# Nanobody variants against a bacterial dinitrogenase iron-molybdenum cofactor biosynthesis domain-containing protein

Target sequence: MSNVNNFSAMCINCYEEDDVFTIGIGDDSHDPKNFIIIGRFDEDELPVNECIGFQSESTEYELTDAIRSVQLTEDKLVIVLHEDAVKMIGIREYHVVIPAAKDSKSLGKCLREVFEGSDVPLQLS

Starting nanobody (VHH): QLQLVESGGGLVQAGGSMRLSCAASRNSRPYIMGWHRQAPGKQRELVAKIVGFFTNIADSVKGRFTISRDNTKNTVYLQMNSLKVEDTAVYYCAAGTPRSPKLYWGQGTQVTVSS

Here is the predicted structure of the unmutated complex.
């Protein structure tokens, strides 16, 4: 039985700080009930997939190599997690509605940067 | 290794205020920083944390406690107002660094609220 978390992206932000590139998406800008953080912090000796981290309202700490696939359309972002992450947090998929007022193209550019060089399927349309 | 230096704490009367501070002592900046507390006989619980630019605040302290961050000092603050006896606990600073499969914890500081 899969578990799907659905929420609306009331806040989307991409930034880089101390060599960590971060995408934050939440249903509120300050105290979100649901949120996703995708981070990238490269190290020379690690495979790219292990440099990509996932956090949410359901994680206690950052999970690396946890994302199985990412799909972005104009109005929706879908993130599917690997089975190991599903076992840890009980959520298989995050379905995020992107309101028309939000810039989904800018989010797409951020996703391309985070997943550059990875073998995670990234579908942007 | 990440080391956390906590300051603040102590005895305060109900209705009073107190500020806790926690500085991370390493070059790598943690991007999860926050506070948990443990009262006698109870499990440790989240009080407030900052993850990226998001803030999470426990319902039991919402409206009374505020968390903030000074990135230039790599420090997180917990401002506690309108303190109640039930806020009495050991308060622990917690921080997470990129790709770490765990949180780092401070030694804890006692906050005692007297009636």
């Amino acid at each position: 039985m899969s578990n799907v978390n659905n929420f609306s992206a009331m806040c989307i932000n991409c930034y880089e700080e101390d060599d960590v590139f971060t995408i934050g998406i939440g249903d509120d800008s300050h105290d979100p009930k649901n949120f996703i953080i995708i981070g990238r912090f490269d190290e020379d000796e690690l495979p790219v997939n292990e440099c990509i981290g996932f956090q949410s309202e359901s994680t206690e700490y950052e999970l690396t190599d946890a994302i199985r696939s990412v799909q972005l359309t104009e109005d929706k972002l879908v993130i599917v997690l690997h089975e190991d992450a599903v076992k840890m947090i009980g959520i298989r998929e995050y379905h995020v509605v992107i309101p028309a007022a939000k810039d989904s193209k800018s989010l797409g550019k951020c996703l391309r940067e985070v997943f550059e060089g990875s073998d995670v399927p990234l579908q942007l349309s | 290794q990440l080391q956390l230096v906590e300051s603040g704490g102590g005895l305060v009367q109900a209705g009073g205020s107190m500020r806790l501070s926690c500085a991370a002592s390493r070059n790598s900046r943690p991007y999860i920083m926050g506070w948990h507390r443990q009262a006698p006989g109870k499990q440790r619980e989240l009080v407030a944390k900052i993850v990226g630019f998001f803030t999470n605040i426990a319902d039991s302290v919402k409206g009374r406690f505020t968390i903030s961050r000074d990135n230039t000092k790599n420090t997180v603050y917990l401002q506690m107002n309108s303190l109640k006896v039930e806020d009495t606990a050991v308060y622990y600073c917690a921080a997470g660094t990129p790709r770490s499969p765990k949180l780092y914890w401070g030694q804890g500081t006692q906050v005692t609220v007297s009636s």

## The site

In the starting design, CDR2 lay on target strands carrying C11, G24, F35 and I37. CDR1 reached the target's acidic E17 and D18 along with V20, Q55 and E62, while CDR3 sat against target F41, E43, C51 and T64.

All structures were computed, and every statement about binding rests on a predicted score for the interface, not on a measurement. Residues are numbered sequentially along each chain, without an antibody scheme. Each variant was made from, and compared with, the best design up to that point, called the reference.

## The CDR2 and CDR3 patches

The mutation F53→Q replaced a CDR2 ring that rested on target C11, N13, Y15 and G24. Predicted affinity increased, and the variant became the reference. Q53 kept only target N13, but binder V51 gained target F35 and Q55, and binder I32 reached target Y61. Removing the ring may have let these other residues settle closer.

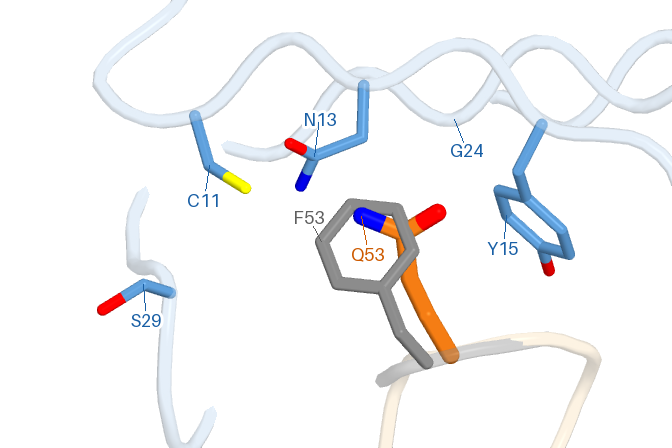
F53→Q beside target C11, N13, Y15 and G24, with the old side chain gray, the new one orange and target residues blue. Dashes in these pictures mark polar contacts in a single prediction; the text follows the consensus of the predictions, so the two can differ.

In CDR3, R99→L removed an arginine that formed a salt bridge with target E43, hydrogen-bonded to the F41 backbone and lay against F41, C51 and T64. The variant was far inferior by the score and was dropped. No reliable pose emerged, so the loss of those polar bonds is only a possible cause.

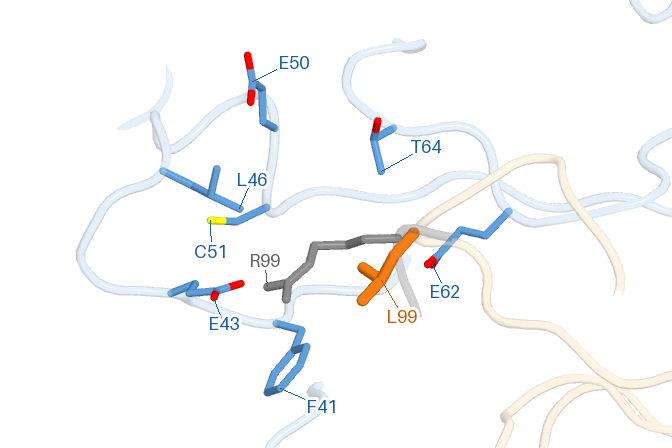
R99→L overlaid on the reference pose, near target F41, E43, C51 and T64.

G52→A + N56→L + P101→S changed three binder residues with marginal contacts: G52 with target Y15 and I37, N56 with target D31 and P32, and P101 with target Y61. Together they were predicted to strengthen binding, and all were kept. A52 now pressed on target I37 and L56 on target F35, while S101 stayed peripheral. Added nonpolar contact may have outweighed the lost hydrogen bond from binder T55 to the target H30 backbone, though no single mutation can be credited.

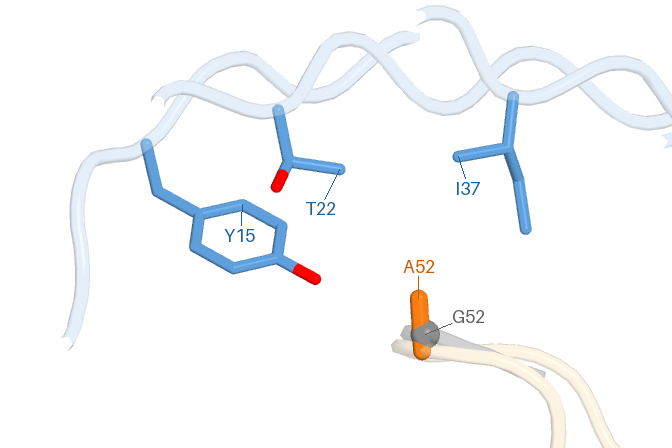
G52→A with target Y15, T22 and I37.

I57→Y altered a CDR2 residue that only grazed target D31. Predicted affinity stayed about level, and the reference stood. The tyrosine found no lasting partner, which probably explains the indifference.

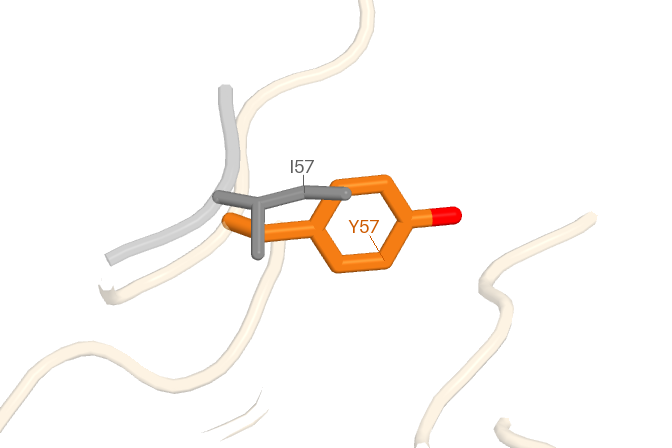
I57→Y, with no target residue near enough to draw.

R99→L + S100→E combined removal of the arginine bridging to target E43 with replacement of a serine that had no steady contact. This variant was superior by the score and became the reference. L99 lay against target F41, C51 and T64 and kept the backbone hydrogen bond to target E62. E100 hardly reached the target, but binder S101 gained a hydrogen bond to the E62 backbone. Since the same leucine had fared badly alone, its effect evidently depended on context, supplied by E100, the three mutations adopted in between, or both.

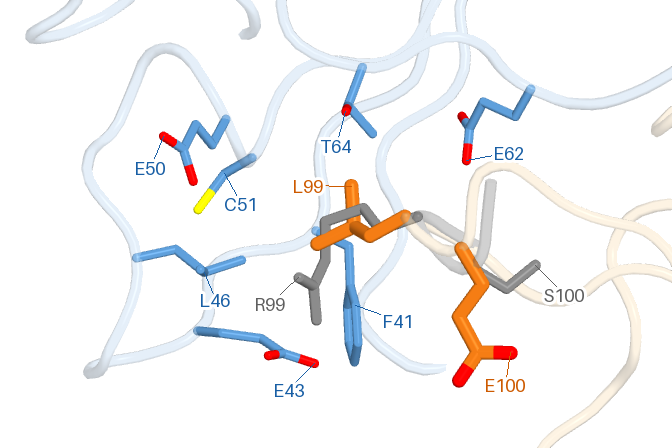
R99→L + S100→E among target F41, E43, C51, E62 and T64.

Further along CDR3, K102→Y replaced a lysine that brushed target Y61. Predicted affinity decreased sharply, and the lysine stayed. The complex could not be modelled with confidence. Positive charge may help near the target's acidic E60 and E62, but the lysine's slight contact does not explain so large a change.

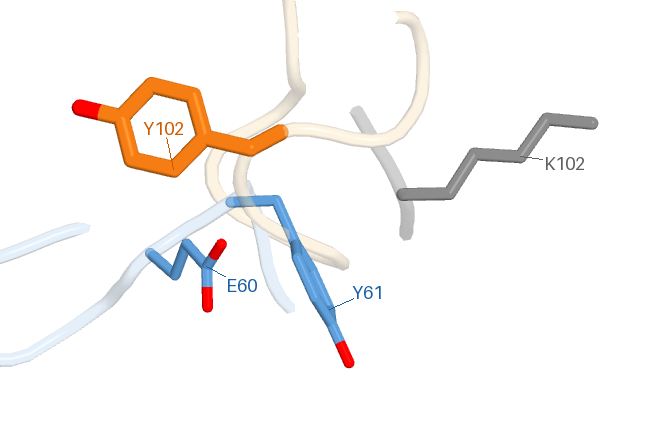
K102→Y overlaid on the reference pose, beside target E60 and Y61.

F54→T + T97→N involved both loops. Binder F54 was nestled among target C11, G24, I25, G26, P32, F35 and I37, whereas binder T97 just skimmed target E62. The pair was predicted to weaken binding greatly and was discarded. The nanobody took a different pose, with T54 on target F41 and N97 lacking a stable partner. A small polar threonine probably could not fill the ring's largely nonpolar site, although neither mutation was tested alone.

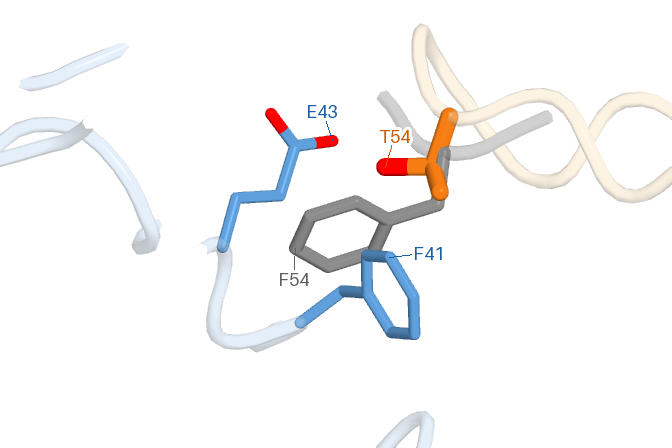
F54→T near target F41 and E43, with the earlier binder overlaid on the new pose.

## Around target F41 and the E60–T64 loop

S101→D changed a CDR3 serine that touched target Y61 and hydrogen-bonded to the E62 backbone. The score was essentially unchanged, so serine was retained. D101 contacted target Y61, L63 and T64, bonding to both the backbone and side chain of T64. One polar arrangement seems to have been traded for another of similar worth.

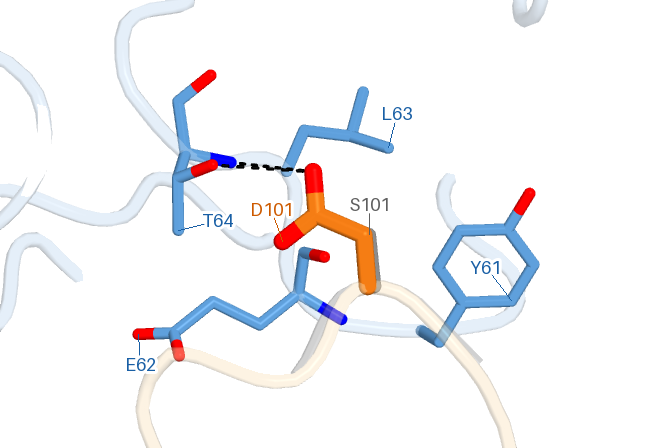
S101→D alongside target Y61, E62, L63 and T64.

L99→S shortened the binder side chain lying on target F41, C51 and T64. It was predicted to leave binding about the same and was not adopted. S99 hydrogen-bonded to the target F41 backbone and kept its backbone bond to target E62, while binder S101 gained bonds to target T64. These may have offset the lost nonpolar contact.

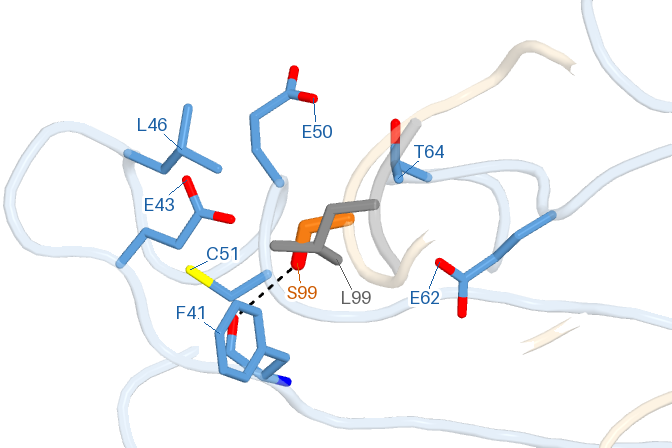
L99→S with target F41, C51, E62 and T64.

In CDR1, Y31→I replaced a tyrosine that leaned on target V20, Q55 and E62 and hydrogen-bonded to T22. Predicted affinity increased, making this the new reference. I31 touched only target E62, and binder P98 lost target V20. Binder R29, however, moved its salt bridge from target D18 to D19, bonded to the D18 backbone and reached F41. The smaller side chain may have helped by allowing this rearrangement.

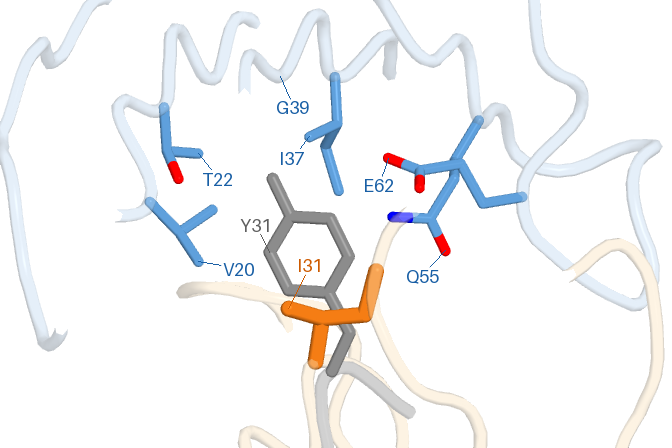
Y31→I amid target V20, T22, Q55 and E62.

G96→Q added a side chain at a CDR3 position with no steady target contact. The result was far inferior by the score, and glycine remained. Q96 met target Y61 and E62 and bonded to the E62 backbone, while binder L99 lost target T64. Glycine may permit a loop shape that glutamine disturbs, at a cost the new contacts did not repay.

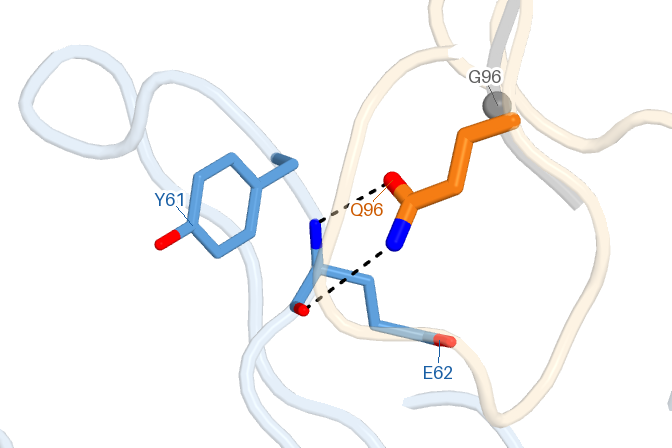
G96→Q next to target Y61 and E62.

## CDR2 and the target strands

V51→G removed the binder side chain resting on target F35, I37 and Q55. A large decrease in predicted affinity followed, and valine was kept. With no dependable pose the cause is uncertain, but glycine would both remove nonpolar contact and loosen the backbone.

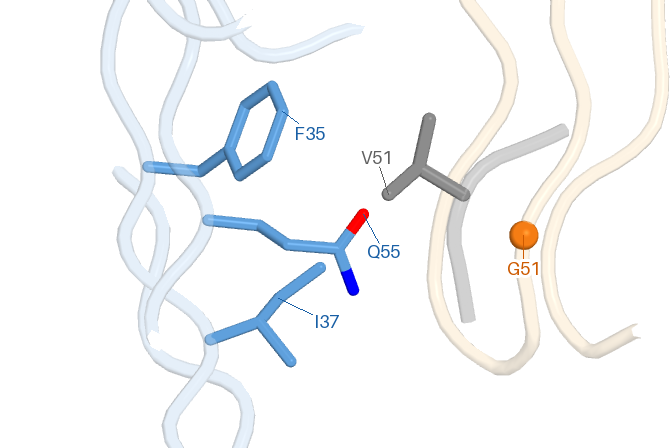
V51→G overlaid on the reference pose, with target F35, I37 and Q55.

Q53→W put a large aromatic group where the binder's glutamine touched target N13. It was predicted to weaken binding and was set aside. W53 covered target C11, Y15 and G24, but binder F54 lost C11 and G24, and binder V51 lost target F35. Together with the earlier phenylalanine, this suggests that a ring here competes with its neighbours for the surface.

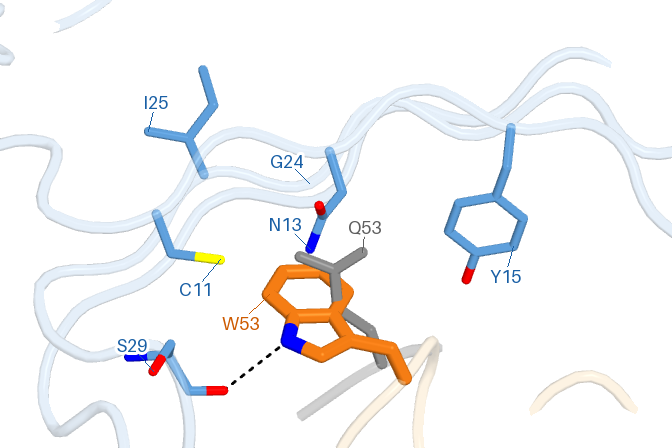
Q53→W against target C11, N13, Y15 and G24.

I57→Y was tried on the current reference, where the isoleucine had no persistent target contact. The variant was about equal by the score and was not carried forward. Tyrosine again stayed clear of the target, the likely reason for the small effect, while binder Q53 gained target G24 and binder V51 lost target F35.

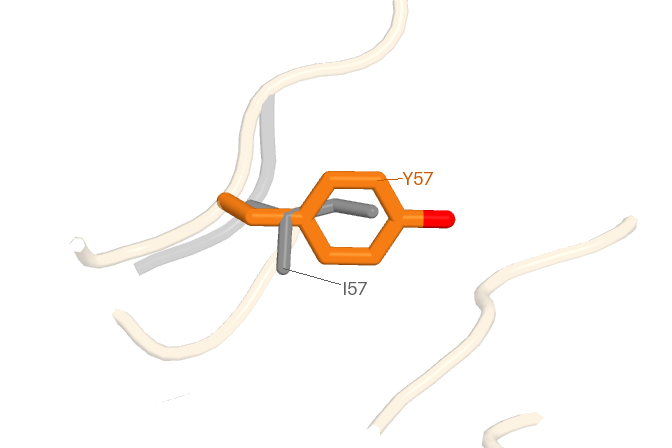
I57→Y, with no target residue within drawing range.

## The E17–D19 edge and the Y61 region

R29→K + I57→Y + G96→Q spanned all three CDRs. Binder R29 had engaged target D18, D19 and F41, while the other two positions had no steady contacts. Predicted affinity decreased steeply, leaving the reference in place. K29 kept the salt bridge to target D19 but lost F41 and the D18 backbone bond. Y57 stayed free, and Q96 again met target Y61 and E62. New contacts from binder T55, L56 and N71 did not compensate. G96→Q, very costly alone, could account for the result.

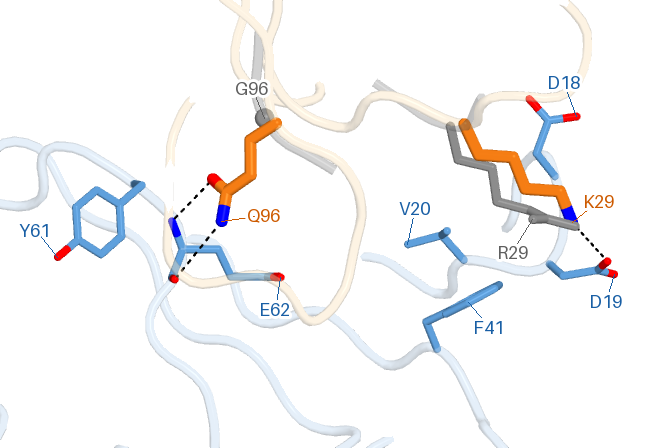
R29→K + G96→Q with target D18, D19, F41, Y61 and E62.

R29→K + G96→Q + K102→Y changed the same arginine and glycine, plus the lysine at the fringe of target Y61. This combination was predicted to weaken binding severely and was rejected. K29 touched only target D18, Q96 lay on target Y61 and E62, and binder I32 lost Y61. The mutations at 96 and 102 had each been damaging alone, so the effect of R29→K remained unresolved.

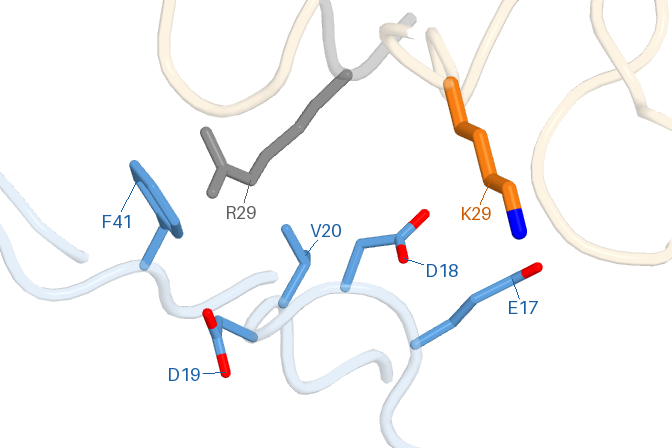
R29→K near target E17, D18, D19 and F41.

## The whole interface

The best design overall carried Y31→I + G52→A + F53→Q + N56→L + R99→L + S100→E + P101→S. It was far superior to the start by the score, and its interface was modelled with confidence.

Final sequence: QLQLVESGGGLVQAGGSMRLSCAASRNSRPIIMGWHRQAPGKQRELVAKIVAQFTLIADSVKGRFTISRDNTKNTVYLQMNSLKVEDTAVYYCAAGTPLESKLYWGQGTQVTVSS

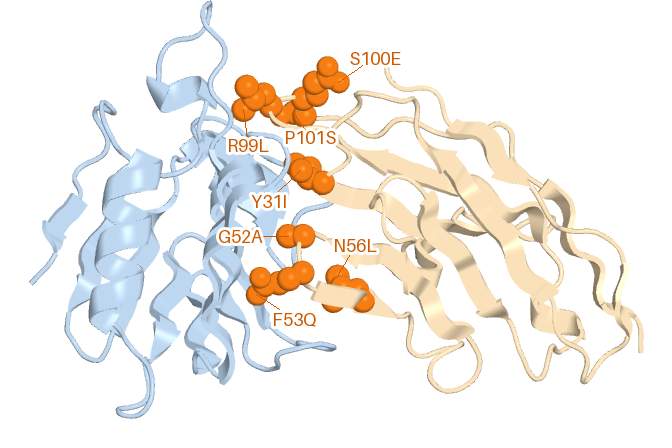
The final complex, with the target pale blue, the binder pale orange and side chains that differ from the start as orange spheres.

The predictions favor a nonpolar CDR2 core over target F35 and I37, built on binder V51 and F54. A52 and L56 extended that patch, though they were only tested within a group. At binder position 53, glutamine was preferred to either aromatic ring, while tyrosine at 57 offered nothing.

In CDR1, they favor isoleucine over tyrosine at 31, beside I32 on target Q55 and Y61. Basic binder residues complemented the acidic rim, with R29, K62 and K73 pairing with target D19, D31 and E17 respectively, although none was tested alone.

In CDR3, they favor hydrogen bonds to the target's E62–T64 stretch, with serine or aspartate at binder position 101. Leucine or serine served at 99, facing target F41, in designs that also carried E100 and the earlier mutations. On these predictions, the changes to avoid are removing the V51 side chain, placing a ring at 53, replacing G96 with glutamine or K102 with tyrosine, introducing L99 without its accompanying mutations, and probably shrinking F54.